Substitutions in a minibinder against Cyclin-G1

The target is Cyclin-G1: MKFPGPLENQRLSFLLEKAISREAQMWKVNVPKMPTNQNVSPSQRDEVIQWLAKLKYQFNLYPETFALASSLLDRFLATVKAHPKYLSCIAISCFFLAAKTVEEDEVNIFLQNLVLSLS

The starting binder: MSRAEKFREVFGGFENLELLARLLFMLDDYFDEFRKKYSREEAILLALGYVLEYLEYFDELGGDWEKLEKAGDRIFKAYAKAFKKLRKERKR

Here is the predicted structure of the unmutated complex.
């Protein structure tokens, strides 16, 4: 099954090399405890976290799913600078990946089927 | 109300539900590919990085789905090729 992705072969290779470099950095460098100067403000982050909590409630998911999604969002925003307009998409991506990690296969098959029905 | 209808209602704030669906499919594919080599948490962070890149490309292309879909086919093939190369370098 094919899905849209980044352009050109060369750019994908660059992204993979960049991602490998980010991986090495994350494992070698302690995560700063101080807030970073990100494009996303604390209030914007808090709004999105509240929205993730609604998703967890609506789909009756484990609390661990919400906790992981929130943690992944915070770690990602601390690692890369992202324009606030992408925040909702990033957050739902964190949520979806958290569900894939924590939830049982039945839930994840259901979520995949929902995504298919959206297109 | 069905769970599908609830999902659409909750995500009704997204101006472009098709973009969301495409992102989630792409995310799943990239996560699975990274998961073959990296820990779960690493694969998640790497996949999120590519979501951000995809969103930036969507903006650059003016939301042109046909151009993005053509690029997606090429990028998926390139991703598989580049990933094989990285796995060879890691395994010796």
């Amino acid at each position: 099954m094919k899905f849209p992705g980044p352009l050109e072969n060369q750019r994908l290779s660059f992204l993979l090399e960049k991602a490998i470099s980010r991986e090495a950095q994350m494992w070698k460098v302690n995560v700063p405890k101080m807030p970073t100067n990100q494009n996303v403000s604390p209030s914007q982050r808090d709004e999105v976290i509240q929205w993730l909590a609604k998703l967890k409630y609506q789909f009756n998911l484990y609390p661990e799913t919400f906790a992981l999604a929130s943690s992944l969002l915070d770690r990602f925003l601390a690692t890369v600078k992202a324009h606030p307009k992408y925040l909702s998409c990033i957050a739902i991506s964190c949520f979806f990946l958290a569900a894939k990690t924590v939830e049982e296969d039945e839930v994840n098959i259901f979520l995949q089927n929902l995504v298919l029905s959206l297109s | 109300m069905s769970r599908a209808e609830k999902f659409r209602e909750v995500f009704g704030g997204f101006e472009n539900l098709e973009l969301l669906a495409r992102l989630l499919f792409m995310l799943d594919d990239y996560f699975d590919e990274f998961r073959k080599k990296y820990s779960r948490e690493e694969a998640i962070l790497l996949a999120l990085g590519y979501v951000l890149e995809y969103l930036e490309y969507f903006d650059e292309l003016g939301g042109d789905w046909e151009k993005l879909e053509k690029a997606g086919d090429r990028i998926f093939k390139a991703y598989a090729k580049a990933f094989k190369k990285l796995r060879k370098e890691r395994k010796r």

All structures and binding effects described here are computed predictions, not measurements.

Problem: Identify the impact on binding of lysine in place of Arg3 in the starting binder, our first template.

Solution: Predicted binding is about the same, so the template stays. Both side chains touch target Phe110 from helix 1, suggesting that either long, positive residue serves. The binder shifts and gains salt bridges to target Arg75 and Lys18, without evident benefit.

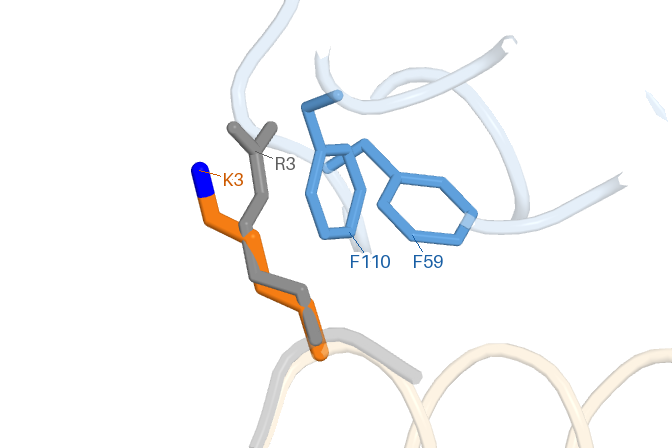
Lysine (orange) replaces binder Arg3 (gray), with target Phe59 and Phe110 in blue. Dashes in these pictures mark polar contacts in a single prediction; a bond that most other predictions lack is treated as absent in the text.

Problem: Is the variant with histidine in place of Ile44 an improvement over the template?

Solution: Yes, it is a predicted improvement and becomes the template. Histidine rests against target Leu72 and Leu97 from helix 3, as isoleucine does, so these contacts alone do not explain the gain. The binder shifts, and a flat, partly polar ring may fit here better than a branched hydrocarbon.

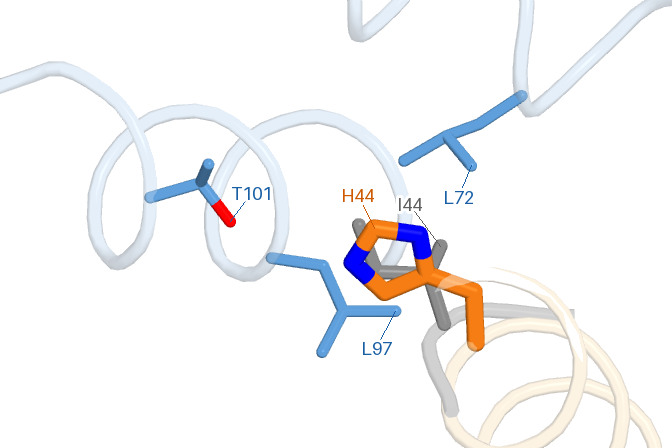
Histidine replaces binder Ile44, shown with target Leu72, Leu97 and Thr101.

Problem: Would passing over isoleucine in place of Glu69 mean missing a better binder?

Solution: No, modelled binding is similar, and the template is kept. This helix 4 glutamate only grazes target Lys2, and isoleucine finds no lasting partner, so there seems little to lose or gain.

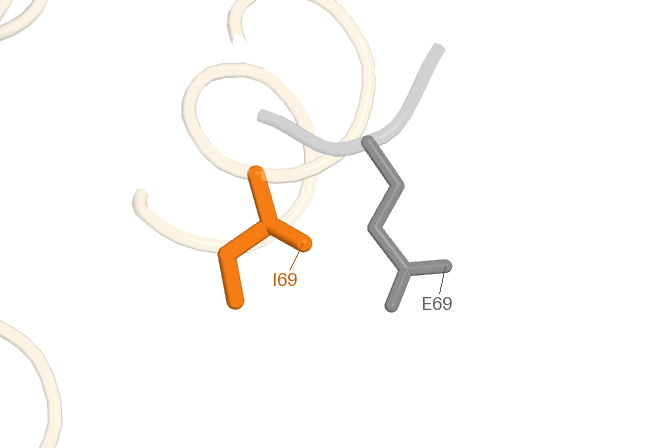
Isoleucine replaces binder Glu69, with the old binder overlaid on the new pose and no target residue near enough to draw.

Problem: Does isoleucine in place of both Phe7 and Leu55 alter the binder's hold?

Solution: No, the predicted hold is much the same, and neither substitution is kept. In helix 1, Phe7 reaches target Leu114, Val115 and Leu118, whereas isoleucine reaches only Leu118. Position 55 in helix 3 retains target Tyr86 and Cys89. New contacts elsewhere, including binder Leu20 with target Phe96, may offset the missing ring.

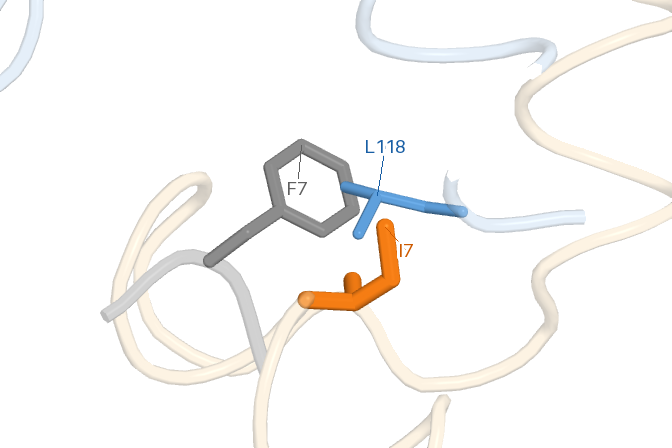
Isoleucine replaces binder Phe7 beside target Leu118, with the old binder overlaid on the new pose.

Problem: Does the variant with glutamine in place of binder Phe76 hold the target more tightly?

Solution: Seemingly not; its computed grip stays similar, and the template stands. The helix 4 phenylalanine has no stable partner, while glutamine meets target Phe3. Meanwhile, binder Val10 loses a backbone hydrogen bond to target Trp51, so the changes may cancel.

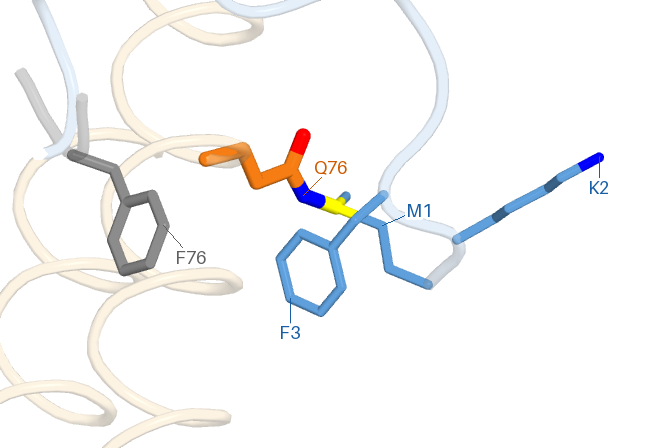
Glutamine replaces binder Phe76 in an overlay showing target Met1, Lys2 and Phe3.

Problem: Identify the impact of arginine in place of His44 together with isoleucine in place of Leu46.

Solution: Predicted binding strength is essentially unaffected, and neither is carried forward. Arginine keeps target Leu72 and Leu97 and hydrogen bonds to Thr101, but brings its positive charge near target Arg75, which may offset that bond. Also in helix 3, position 46 trades target Leu16 for Glu23.

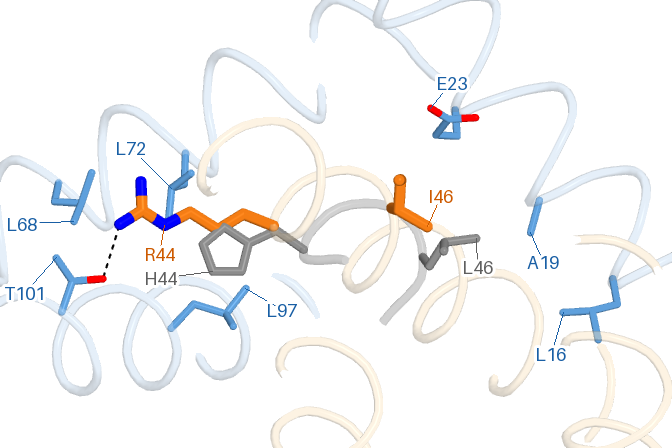
Arginine and isoleucine replace binder His44 and Leu46, among target residues including Leu16, Glu23, Leu72, Leu97 and Thr101.

Problem: Does isoleucine in place of Phe34, with phenylalanine in place of Leu48, improve on the template?

Solution: No, the prediction is a large step backward, and the template stays. Position 34 in helix 2 makes no lasting contact either way. Leu48 in helix 3 nestles among target Phe76, Ser93, Cys94 and Leu97; phenylalanine keeps only Phe76 of these and meets Leu72 and Arg75 as the binder shifts. The ring is probably too bulky for this pocket, though position 34 could also matter through the fold.

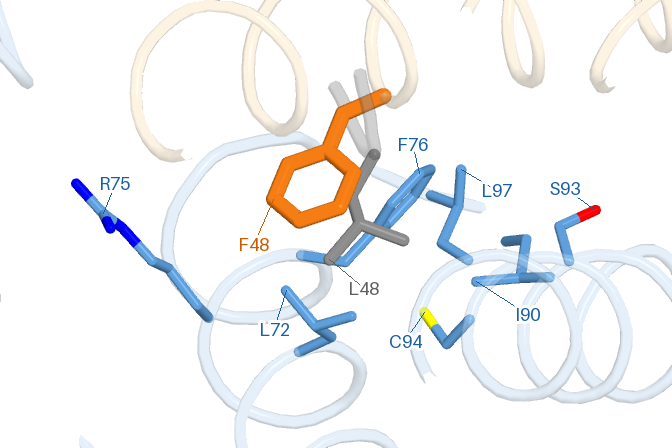
Phenylalanine replaces binder Leu48, among target residues including Leu72, Arg75, Phe76, Ser93, Cys94 and Leu97.

Problem: Would skipping glutamate in place of binder Arg22, with tyrosine in place of Phe83, mean missing a better binder?

Solution: No, it is expected to bind about the same, and neither is kept. Position 22 in helix 2 gives up target Met1, a contact that appears dispensable. Neither ring at position 83 in helix 4 steadily engages the target.

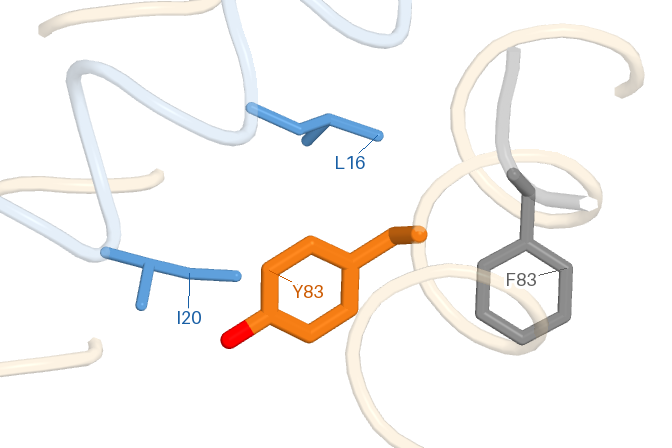
Tyrosine replaces binder Phe83 in an overlay showing target Leu16 and Ile20.

Problem: Does arginine in place of Glu53, with isoleucine in place of Glu56, alter the binder's hold?

Solution: Yes, the predicted hold becomes firmer, and both helix 3 substitutions join His44 in the template. Glu53 pairs with target Arg22; in the shifted complex, arginine instead forms a salt bridge with target Glu23, lies against Ile20 and hydrogen bonds to the Pro32 backbone. Ile56 keeps target Tyr86 and adds Pro32 and Met34, nonpolar neighbors that should suit a hydrocarbon better than a carboxylate. Either substitution, or both, could supply the gain.

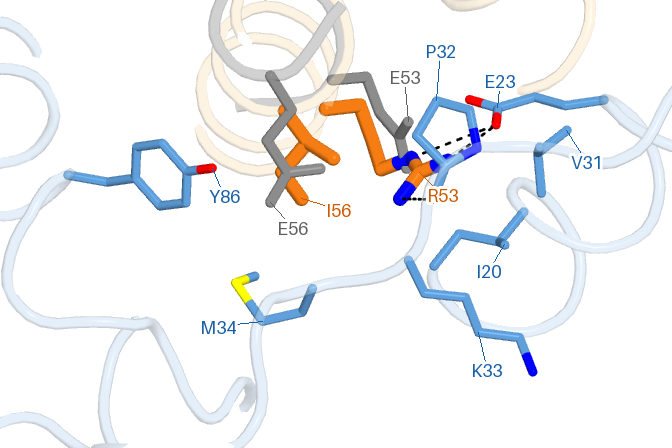
Arginine and isoleucine replace binder Glu53 and Glu56, among target residues including Ile20, Glu23, Pro32, Met34 and Tyr86.

Problem: Does the variant with tyrosine in place of Arg53 hold the target more tightly?

Solution: Seemingly not; its modelled grip loosens, so arginine stays. Tyrosine touches target Met34 but gives up Ile20, the Glu23 salt bridge and the bond to the Pro32 backbone. This suggests that the site favors a flexible, positive hydrogen bond donor over a neutral ring.

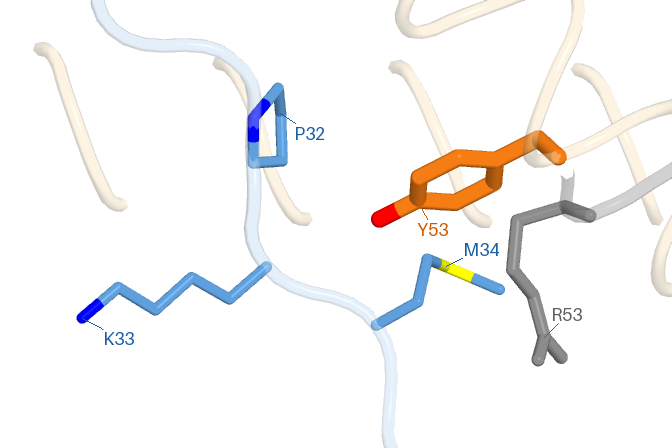
Tyrosine replaces binder Arg53 in an overlay showing target Pro32, Lys33 and Met34.

Problem: Identify the impact of tyrosine in place of Phe31 together with arginine in place of Glu89.

Solution: Predicted binding strength decreases, and the template is unchanged. Either ring at position 31 in helix 2 lies against target Leu97 and Lys100, while position 89 in helix 4 has no stable partner before or after. These contacts leave the decline unexplained; the added hydroxyl or the reversed charge could be responsible.

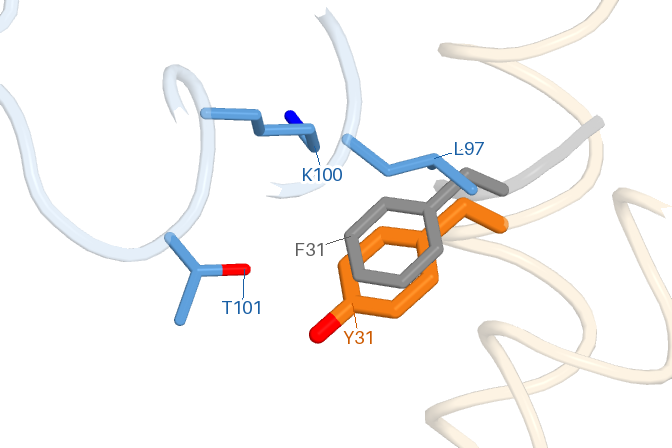
Tyrosine replaces binder Phe31, shown with target Leu97, Lys100 and Thr101.

Problem: Is threonine in place of Ala47, with arginine in place of Glu89, an improvement?

Solution: No, it is a computed step backward and is set aside. Position 47 in helix 3 still touches target Leu97, and Arg89 remains unengaged, but the binder shifts and its Arg53 loses the bond to target Pro32. The larger, polar threonine may fit poorly. However, this variant and the previous one share Arg89, which could contribute to both declines.

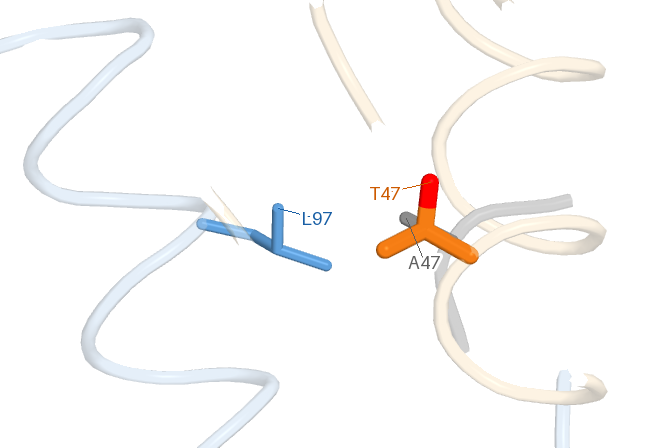
Threonine replaces binder Ala47 beside target Leu97.

Problem: Would leaving out isoleucine in place of Tyr57 mean missing a better binder?

Solution: No, predicted binding declines, so tyrosine stays. From helix 3, it hydrogen bonds to target Glu23 and leans on Pro32. Isoleucine touches target Val31 instead, and neighboring binder Ile56 also loses Pro32. Both the hydroxyl and the ring's reach probably help here.

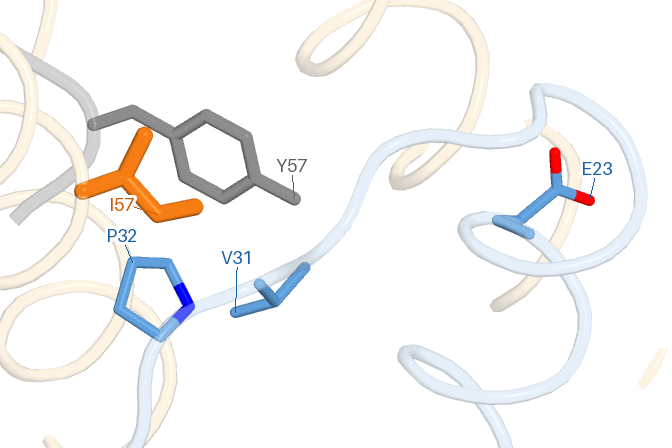
Isoleucine replaces binder Tyr57, shown with target Glu23, Val31 and Pro32.

Problem: Does alanine in place of Leu27, with tyrosine in place of Phe31, alter the binder's hold?

Solution: Yes, the expected hold is reduced, and neither is kept. Leu27 in helix 2 covers target Ser93 and Leu97, whereas alanine scarcely reaches Leu97. Tyr31 retains target Leu97 and Lys100, but binder His44 loses Leu97. Poorer hydrophobic coverage is a plausible cause, although Tyr31 also appears in an earlier weakened variant and may contribute.

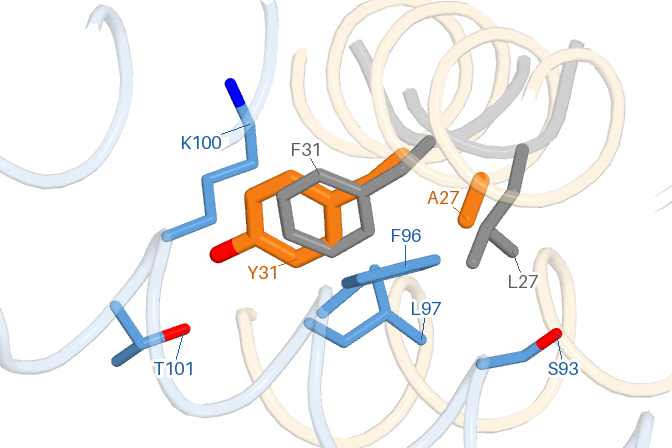
Alanine and tyrosine replace binder Leu27 and Phe31, shown with target Ser93, Phe96, Leu97, Lys100 and Thr101.

Problem: Does the variant with isoleucine in place of Phe31 and leucine in place of Phe83 hold on more tightly?

Solution: Seemingly not; its predicted grip loosens greatly, and the template stands. Ile31 keeps target Leu97 but loses Lys100. Phe83 touches target Leu15 in this template, and leucine loses that contact. The binder shifts, and helix 4 also parts from target Trp27 and Leu16. The smaller side chains may lack the necessary reach, though their effects cannot be separated.

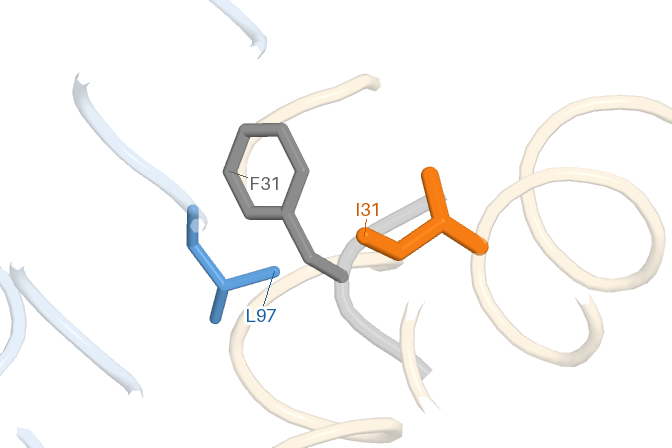
Isoleucine replaces binder Phe31 in an overlay showing target Leu97.

Problem: Identify the impact of isoleucine in place of Val51.

Solution: Computed binding strength decreases, so valine stays. Valine sits against target Ser93 from helix 3, while isoleucine, despite being larger, only brushes it. The extra carbon may disturb a close fit.

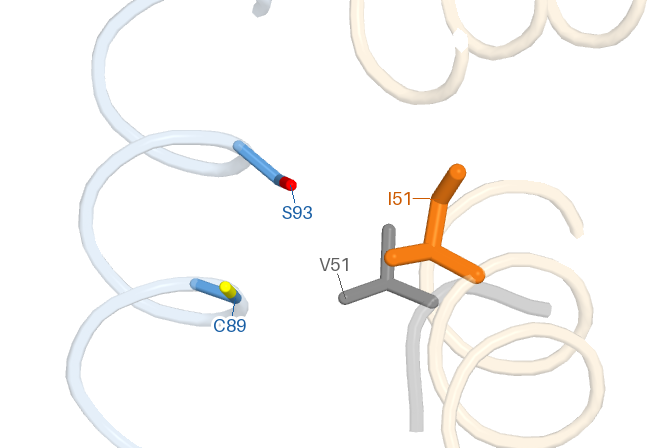
Isoleucine replaces binder Val51, shown with target Cys89 and Ser93.

Problem: Is phenylalanine in place of Ala78 an improvement over the template?

Solution: No, it is predicted to bind less well, and alanine is kept. This helix 4 alanine lightly touches target Ala19, Arg22 and Glu23, while phenylalanine makes no lasting contact, perhaps because the gap cannot take a ring. Binder Leu20 also loses target Leu118, but it does so in every variant of this template, so that says little about position 78.

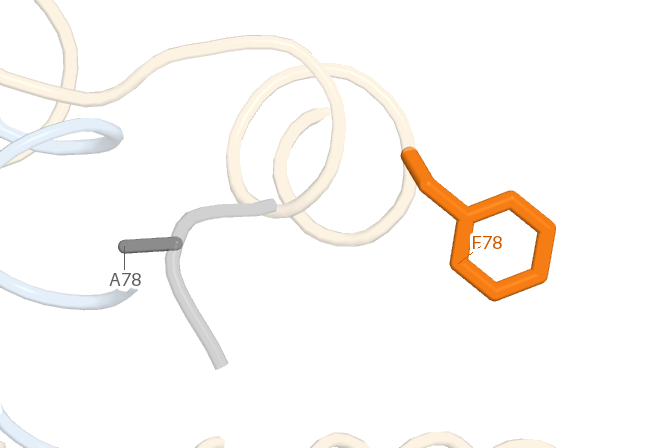
Phenylalanine replaces binder Ala78 in an overlay with no target residue near enough to draw.

The best design has histidine in place of Ile44, arginine in place of Glu53 and isoleucine in place of Glu56. It is predicted to bind far better than the start, with a confidently modelled interface.

Its sequence: MSRAEKFREVFGGFENLELLARLLFMLDDYFDEFRKKYSREEAHLLALGYVLRYLIYFDELGGDWEKLEKAGDRIFKAYAKAFKKLRKERKR

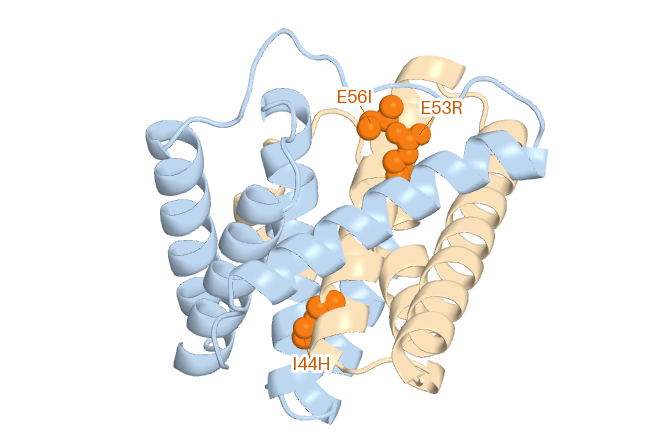
The final complex shows the target in pale blue and the binder in pale orange, with the substituted side chains as orange spheres.

The predictions favor a closely fitted hydrophobic center, with binder Leu27, Phe31, Ala47, Leu48 and Val51 covering the target helix that carries Ser93, Leu97 and Lys100. Beside them, histidine is preferred to isoleucine at position 44, and in the final model it hydrogen bonds to target Thr101. Binder Asp28 and Asp32 pair with target Lys100, and binder Asp59 with target Lys85, while binder Phe11 and Phe14 cover target Trp51 and Ile92, though no variant tests these positions.

Around target Glu23, Pro32 and Met34, the predictions favor a long, positive side chain at binder position 53, a nonpolar one alongside it at 56, and a hydrogen bonding ring at 57. Single substitutions argue against tyrosine at 53, isoleucine at 57 and added bulk at 51 or 78. Paired substitutions suggest, less certainly, avoiding larger residues at 47 and 48, a smaller one at 27, arginine at 89, and the loss of phenylalanine at 31 or of the ring at 83.